Changing an antibody against a lactoylglutathione lyase family enzyme

The target is a catechol 2,3-dioxygenase-like lactoylglutathione lyase family enzyme from Pseudomonadota.

Target sequence: MNDFQQTQKAVSVNHIAISVSNLQRSAEWYCRLFGLSVIQQSASSVLLGFGTGMLVLREDPNPGTISHFMLGVEHYDEQALKTHLLAQGLDPQKDLESFHVRDPDGLNVQVGDSLLGLAAGIAENGFKMK

Starting antibody Fv, numbered sequentially along each chain: VH: QVQLQESGPGLVKPSETLSLTCTVSGFSIKYLDWHWVRQAPGKGLEWLGVIEDSGKTNYNTPFTSRLTISVDTSKNQFSLKLSSVTAADTAVYYCAREYYDYFDHWGQGTLVTVSS VL: EIVLTQSPDFQSVTPKEKVTITCRASQSALGLPHWYQQKPDQSPKLLIKHASILDSGIPSRFSGSGSGTDFTLTINSLEAEDAATYYCQQRLITSVTFGQGTKLEIK

Predicted complex (target, then binder):
Amino acid sequence: MNDFQQTQKAVSVNHIAISVSNLQRSAEWYCRLFGLSVIQQSASSVLLGFGTGMLVLREDPNPGTISHFMLGVEHYDEQALKTHLLAQGLDPQKDLESFHVRDPDGLNVQVGDSLLGLAAGIAENGFKMK
Amino acid sequence: QVQLQESGPGLVKPSETLSLTCTVSGFSIKYLDWHWVRQAPGKGLEWLGVIEDSGKTNYNTPFTSRLTISVDTSKNQFSLKLSSVTAADTAVYYCAREYYDYFDHWGQGTLVTVSS
Amino acid sequence: EIVLTQSPDFQSVTPKEKVTITCRASQSALGLPHWYQQKPDQSPKLLIKHASILDSGIPSRFSGSGSGTDFTLTINSLEAEDAATYYCQQRLITSVTFGQGTKLEIK
Repeated sequence: MNDFQQTQKAVSVNHIAISVSNLQRSAEWYCRLFGLSVIQQSASSVLLGFGTGMLVLREDPNPGTISHFMLGVEHYDEQALKTHLLAQGLDPQKDLESFHVRDPDGLNVQVGDSLLGLAAGIAENGFKMK
Repeated sequence: QVQLQESGPGLVKPSETLSLTCTVSGFSIKYLDWHWVRQAPGKGLEWLGVIEDSGKTNYNTPFTSRLTISVDTSKNQFSLKLSSVTAADTAVYYCAREYYDYFDHWGQGTLVTVSS
Repeated sequence: EIVLTQSPDFQSVTPKEKVTITCRASQSALGLPHWYQQKPDQSPKLLIKHASILDSGIPSRFSGSGSGTDFTLTINSLEAEDAATYYCQQRLITSVTFGQGTKLEIK
């Protein structure tokens, strides 16, 4: 374990984005069965909140898959994380207080501030999970 | 610190196109969804439409044939064009930012009068 | 399509009075409605989000409640500055709708 892993450790799954064929139907299913709260809606996505995490529904012609997921880092340091990812030969793509990279199997992994899109949305930072 | 400011002509002739711009400061317009809402004198709020961060638009049904909302990210602005206006389009026009599913910031509003 | 119907359309009230405004949706929606306050010649101001959560800086005399299709905004011990028009608003997947508004005037 290197010094970075001691200071920028992933502590949560901030959200999972899944591909669905019908936003209304899927949102109703999750809310009815599991009590999730609708906190954002648009023609392309619906954001459902629960506990310390979020489920992002994305309307997609290839439904039934995970589009991406985000690992949350406590005490997020943008420059330290970017430097680490670059040193590992990755190509981090910044998205608000986070970066997207590809895992060894090509999955879209987002990593960043554990508070992204949660109660931190009470601050003036605008987030849209897509 | 986020501010929205509507601008454009306050007087438009019937049958012409009403054109307004909303300038956003303190926040990048490429994030979140941006709306136009209007209010005729003495009347309630009427939602006109939205432009999403993806560039996709949705319009309130009565306006689908006349309304265009567009974005210019280089100027941090989004715009409204409403064609073939009549006196019924006289209103105060507001731009608004959607945060989650509510409007947390509004412009000050601009009165547009449709008169010959 | 969802129609939001507020009641009353208008109410003349005295300071210190408890005031209740209702918003009824014609059918249930995915999300919860929000409330806005609009004073004369001003833009709307967010008051309550997700039916019951006060926006930052809103006085505690305001509260919201409700579920399903029936929602209420309550002003406990009205102040003169609360003279305004109040709107409920619902977000849908492809649209937004507002209630017709409730105007409060202070005597």

All structures and outcomes here are computed predictions, and none comes from a measurement.

Trial 1. The first changes are heavy Tyr99Pro and light Leu30Tyr/Ile93Tyr. Heavy Tyr99 has no lasting contact with the target, while light Leu30 rests against target Gln24, Ala27, Glu28, Val38 and Gln41. Light Ile93 sits against target Leu23, Gln24, Ala43 and Val46, and shares a backbone hydrogen bond with Ala43. Applied to the starting design, the changes are predicted to strongly disfavor binding, so the start remains the running best. The variant has no reliable modelled placement. The new rings may crowd surfaces that suit smaller side chains, or proline may distort the third heavy loop.

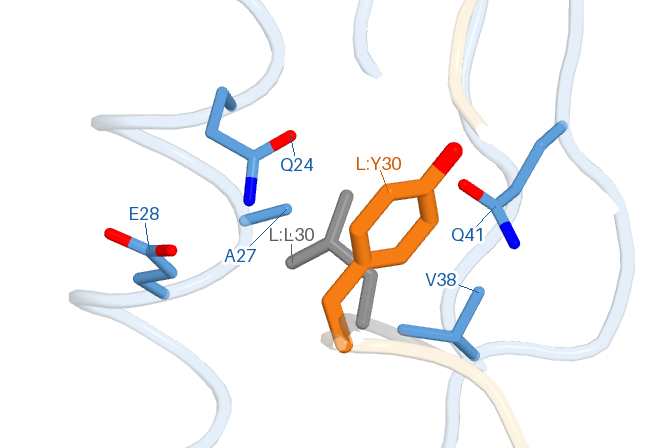
Light Leu30Tyr laid onto the earlier design's pose, with the old side chain gray, the new one orange, and target Gln24, Ala27, Glu28, Val38 and Gln41 blue. Dashes in these pictures mark polar contacts in a single prediction; the text goes by what most predictions agree on, which may be fewer bonds.

Trial 2. Heavy Asp53Arg reverses a charge in the second heavy loop, where the aspartate makes no consistent target contact. Predicted binding falls far below the running best, and the change is dropped. It is unclear how the variant would sit on the target, and the contacts do not explain the loss.

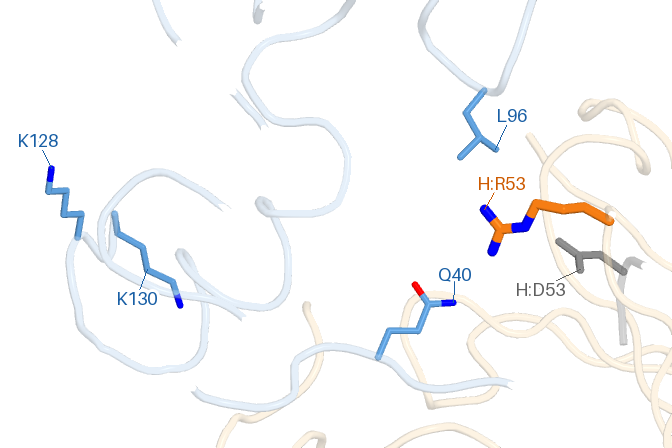
Heavy Asp53Arg with target Gln40, Leu96, Lys128 and Lys130.

Trial 3. Heavy Tyr31Met replaces a ring in the first heavy loop that lies against target Leu96. The change is expected to disfavor complex formation, so tyrosine stays. No dependable arrangement emerges for the variant, but a flat, rigid ring plausibly covers the leucine better than a flexible methionine does.

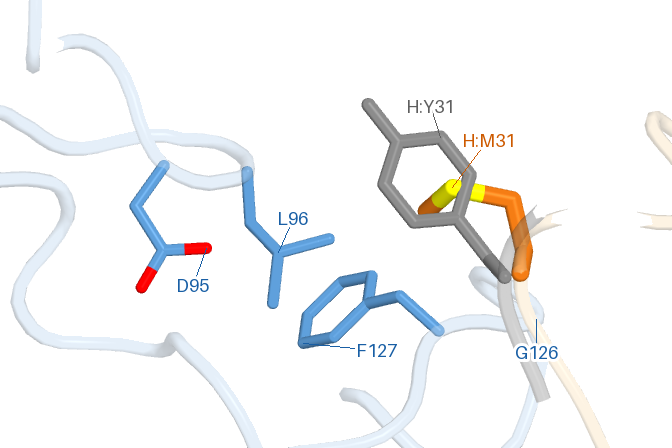
Heavy Tyr31Met with target Asp95, Leu96, Gly126 and Phe127.

Trial 4. Heavy Glu52Leu/Tyr99Val comes with light Leu30Trp. Heavy Glu52 lies against target Ser42 and Ala43, hydrogen bonding to Ser44 and the Ala43 backbone. Heavy Tyr99 has no regular partner, and light Leu30 covers the patch around target Ala27 and Val38. The variant is predicted to associate far less readily than the running best and is set aside. Its contacts are uncertain. Leucine cannot make the glutamate's side-chain hydrogen bonds and tryptophan may be too large, though neither change is tested alone.

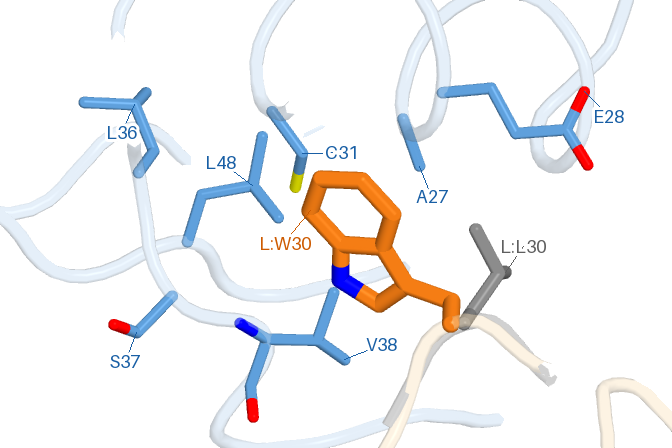
Light Leu30Trp laid onto the earlier design's pose, with target residues including Ala27, Glu28 and Val38.

Trial 5. Light Ile93Phe alters the third light loop where it meets target Leu23, Gln24, Ala43 and Val46. Applied to the running best, it strongly disfavors predicted binding, and isoleucine stays. The complex cannot be modelled with confidence. Both side chains are hydrophobic, so the likely problem is fitting a broad ring into a spot that suits a branched chain.

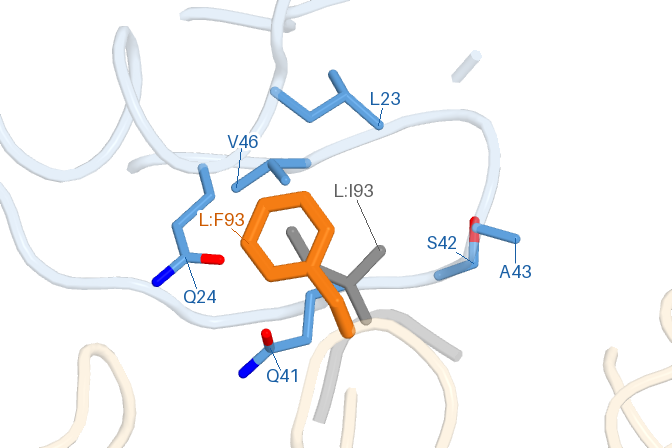
Light Ile93Phe with target Leu23, Gln24, Gln41, Ser42, Ala43 and Val46.

Trial 6. Heavy Leu32Phe/Asn58Leu is paired with light Ile93Val. Heavy Leu32 has no lasting target contact, heavy Asn58 grazes target Ala43, and light Ile93 occupies the patch at target Leu23 and Val46. Computed binding is sharply down against the running best, so none is kept. The variant's position is unresolved. Valine may underfill the hydrophobic patch, but either heavy change could also be responsible.

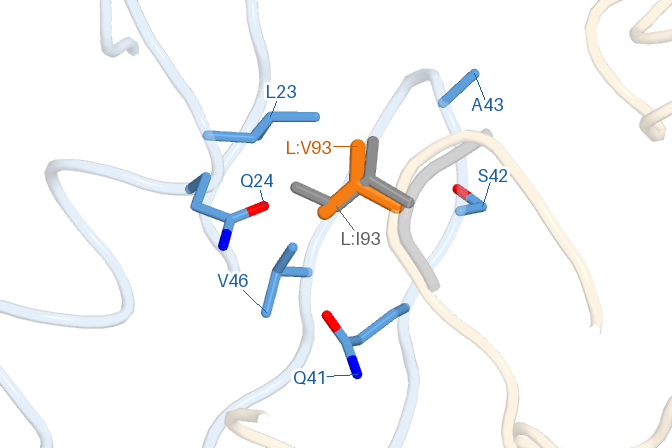
Light Ile93Val with target Leu23, Gln24, Gln41, Ser42, Ala43 and Val46.

Trial 7. Light Gly31Asn adds a side chain where the first light loop brushes target Val38 and Gln41. The change is expected to greatly disfavor complex formation, and glycine stays. With no trustworthy structure, the reason is a guess: there may be little room here, or the loop may need a backbone shape that glycine adopts most easily.

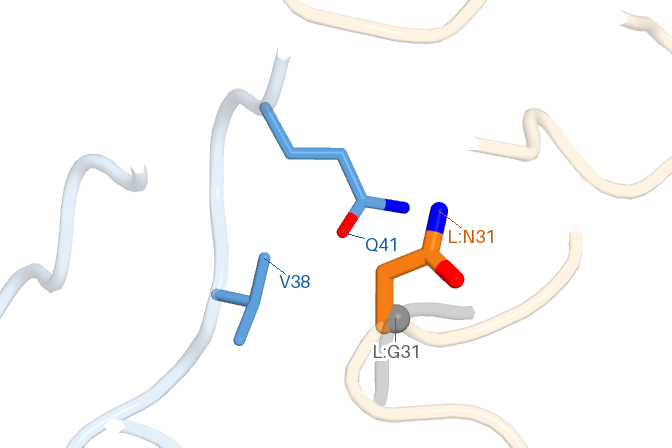
Light Gly31Asn with target Val38 and Gln41.

Trial 8. Heavy Asp101Tyr changes a residue in the third heavy loop whose backbone hydrogen bonds to the backbone of target Ile39, part of a strand. The variant is predicted to associate much less readily than the running best and is discarded. Its new contacts cannot be assigned, but a bulky ring could keep the loop from lying close to that strand.

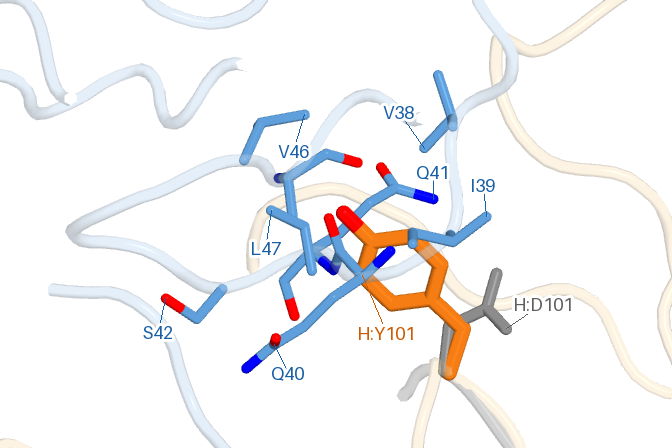
Heavy Asp101Tyr laid onto the earlier design's pose, with target Val38 through Ser42, Val46 and Leu47.

Trial 9. Heavy Glu98His joins light Leu92Tyr/Ile93His. Heavy Glu98 and light Leu92 only skim target Gln41, while light Ile93 nestles against target Leu23, Gln24, Ala43 and Val46. Applied to the running best, the set strongly disfavors predicted binding and is dropped. No clear binding geometry results. A polar histidine probably suits the hydrophobic patch poorly, although its effect cannot be separated from the others.

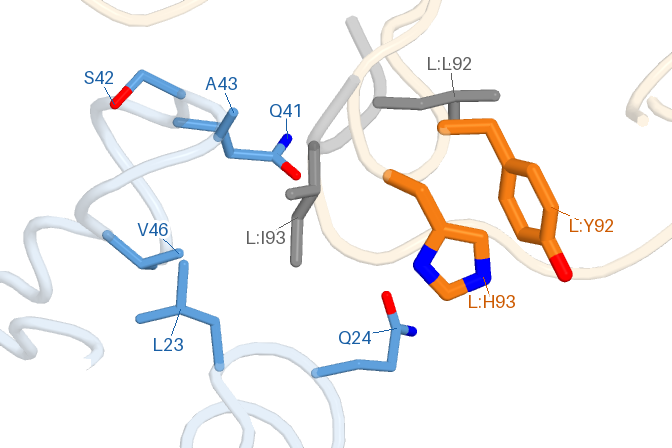
Light Leu92Tyr/Ile93His laid onto the earlier design's pose, with target Leu23, Gln24, Gln41, Ser42, Ala43 and Val46.

Trial 10. Heavy Asn58Trp replaces the asparagine in the second heavy loop that grazes target Ala43. Predicted binding is far down against the running best, and the change is not kept. The variant cannot be placed reliably. Tryptophan may simply be too large for this edge of the interface.

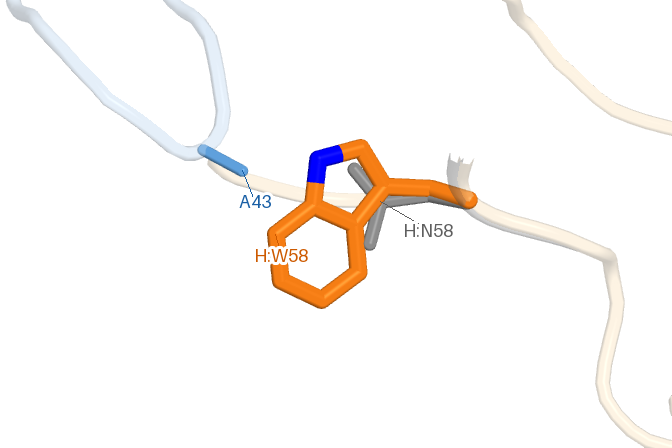
Heavy Asn58Trp laid onto the earlier design's pose, with target Ala43.

Trial 11. Heavy Asn58Ser replaces the same asparagine beside target Ala43. The change is expected to favor complex formation, and this variant becomes the running best. Serine also touches Ala43 only lightly, so the contacts do not explain the gain. A small polar residue may let the loop settle more comfortably, which would fit the losses with tryptophan alone and leucine in combination.

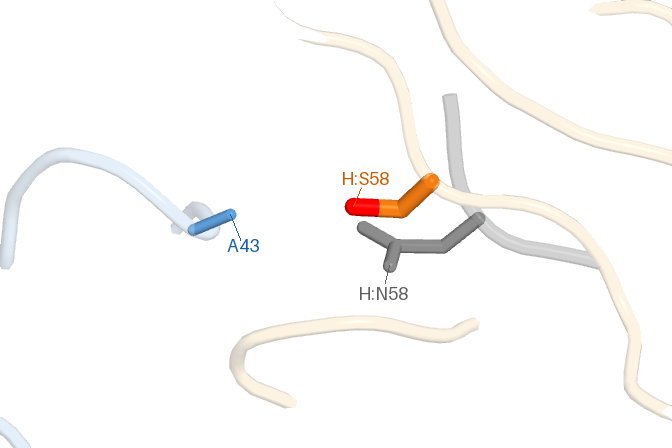
Heavy Asn58Ser with target Ala43.

Trial 12. Heavy Glu52Arg/Ser54Arg/Tyr100Arg spans two loops. In the running best, heavy Glu52 hydrogen bonds to target Ala43 and Ser44, and heavy Ser54 skims Ser44. Heavy Tyr100 lies against target Ile39, Gln40, Leu47, Gly117 and Ala120, with a hydrogen bond to the Gly117 backbone. The variant is predicted to associate far less readily than the running best and is set aside. Its placement is uncertain. The arginines probably disrupt both hydrogen bonding and aromatic packing, but no single one can be blamed.

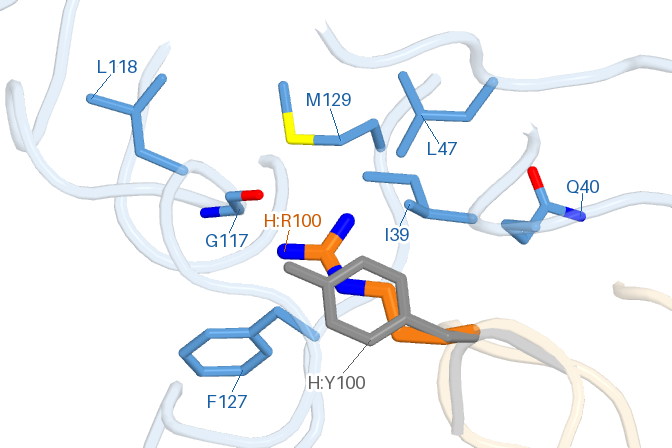
Heavy Tyr100Arg laid onto the earlier design's pose, with target residues including Ile39, Gln40, Leu47 and Gly117.

Trial 13. Heavy Asp53Lys/Asp101Asn comes with light Leu92Gly. In the running best, heavy Asp53 has no regular partner, heavy Asp101 only brushes target Ile39, Gln40 and Gln41, and light Leu92 skims Gln41. Applied together, the changes strongly favor predicted binding, and all are carried into the new running best. Heavy Asn101 now presses against target Gln40 and Gln41 and hydrogen bonds to the Gln41 backbone. Heavy Lys53 grazes target Asp95, and light Gly92 grazes target Gln41 and Ser42. The antibody also shifts, bringing heavy Tyr31, Leu32 and Tyr100 against target Lys94, Leu96 and Ile122, respectively. In exchange, heavy Tyr100 leaves target Ala120, light Leu30 leaves target Gln24, and light Arg91 loses its hydrogen bond to the target Gln41 backbone. Asparagine's side chain can donate a hydrogen bond where aspartate's cannot, lysine may complement target Asp95, and glycine may make room for the shift. Any of these could contribute.

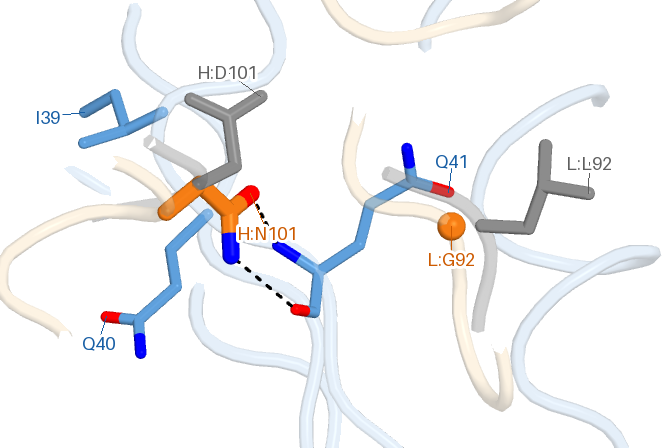
Heavy Asp101Asn and light Leu92Gly with target Ile39, Gln40 and Gln41.

Trial 14. Heavy Glu98Tyr accompanies light His50Ser/Ser56His. Heavy Glu98 lightly touches target Gln40 and Gln41. In the second light loop, His50 brushes target Ile39 and Ser56 has no lasting contact. Computed binding drops far below the running best, so the set is discarded. No dependable structure emerges, and such faint original contacts do not explain the loss. Heavy Glu98 may matter, but it is never changed alone.

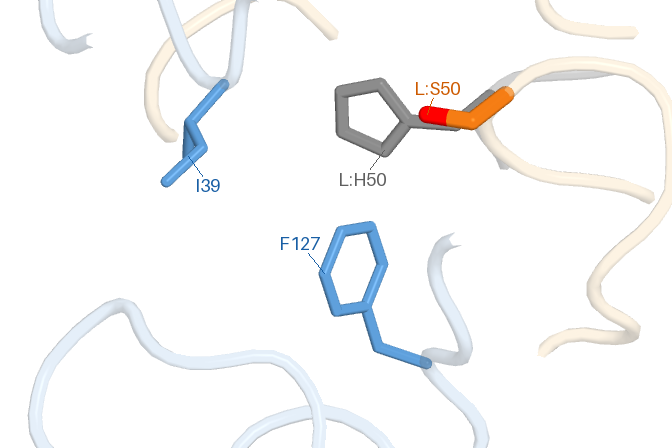
Light His50Ser laid onto the earlier design's pose, with target Ile39 and Phe127.

Trial 15. Light Leu32Asn puts a polar side chain at a position in the first light loop with no consistent target contact. The change is expected to leave complex formation about the same, and the running best keeps its leucine. Asparagine finds no regular partner either. Heavy Tyr100 loses target Ile122 and light Leu30 loses target Val38, which suggests that those particular contacts are dispensable.

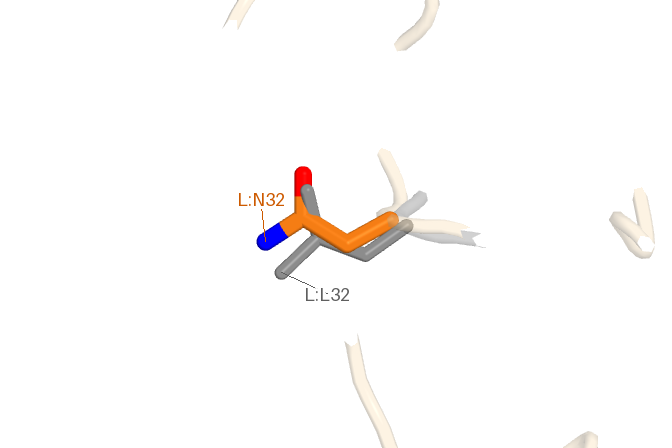
Light Leu32Asn, with no target residue close enough to be drawn.

Trial 16. Heavy Tyr31Ile/Asn101Glu is combined with light His50Ile. Heavy Tyr31 covers target Lys94, Asp95 and Leu96, and light His50 brushes target Ile39. Heavy Asn101 meets target Gln40 and Gln41, hydrogen bonding to the latter's backbone. The variant is predicted to associate far less readily than the running best and is dropped. Its contacts are unresolved. Glutamate is longer than asparagine and lacks its donor group, and isoleucine removes a ring that methionine also failed to replace. Either could account for the loss, as could the light change.

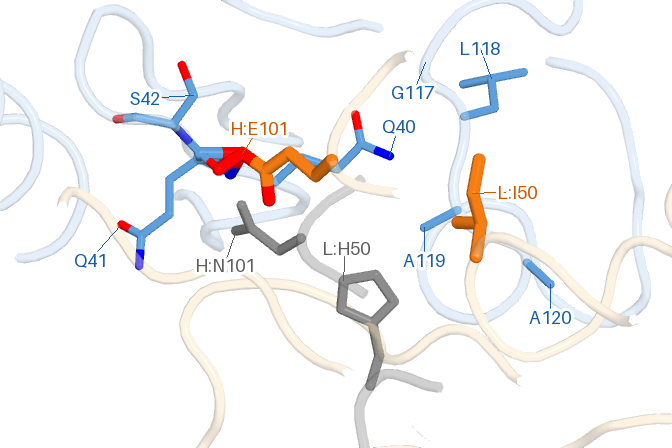
Heavy Asn101Glu and light His50Ile with target Gln40 through Ser42 and Gly117 through Ala120.

The best design overall carries heavy Asp53Lys/Asn58Ser/Asp101Asn and light Leu92Gly. It is predicted to bind far better than the start, and its interface is modelled with confidence.

Final sequence: VH: QVQLQESGPGLVKPSETLSLTCTVSGFSIKYLDWHWVRQAPGKGLEWLGVIEKSGKTSYNTPFTSRLTISVDTSKNQFSLKLSSVTAADTAVYYCAREYYNYFDHWGQGTLVTVSS VL: EIVLTQSPDFQSVTPKEKVTITCRASQSALGLPHWYQQKPDQSPKLLIKHASILDSGIPSRFSGSGSGTDFTLTINSLEAEDAATYYCQQRGITSVTFGQGTKLEIK

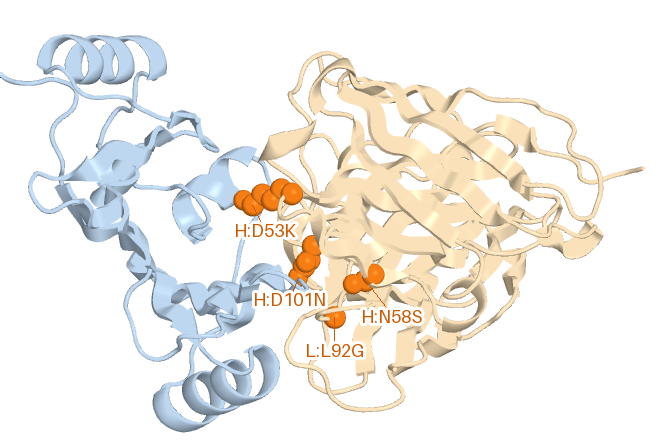
The whole final complex, with the target pale blue, the binder pale orange, and the side chains that differ from the start as orange spheres.

The predictions favor a binder that follows the target from Ile39 to Ser44 with well-placed hydrogen bonds. Heavy Asn101 and the backbone of light Arg91 engage target Gln41, while polar heavy Glu52, Ser54 and Lys56 hold the loop at target Ala43 and Ser44.

Around that polar center, they favor hydrophobic side chains of particular shapes. Branched light Ile93 fits target Leu23 and Val46, and light Leu30 rests against target Glu28 and Val38. The ring of heavy Tyr100 lies on target Ile39 and Leu47, while heavy Tyr31 covers target Leu96 with help from heavy Phe27 and Leu32. At the edge, a small serine is favored at heavy 58. Heavy Lys53, heavy Asn101 and light Gly92 are favored as a set, with their separate contributions unknown.

The clearest things to avoid, going by the predictions for single changes, are bulky rings at light 93, heavy 58 and heavy 101, asparagine in place of light Gly31, and methionine in place of heavy Tyr31. Arginine alone at heavy 53 is also disfavored, so positive charge there does not appear to be enough by itself.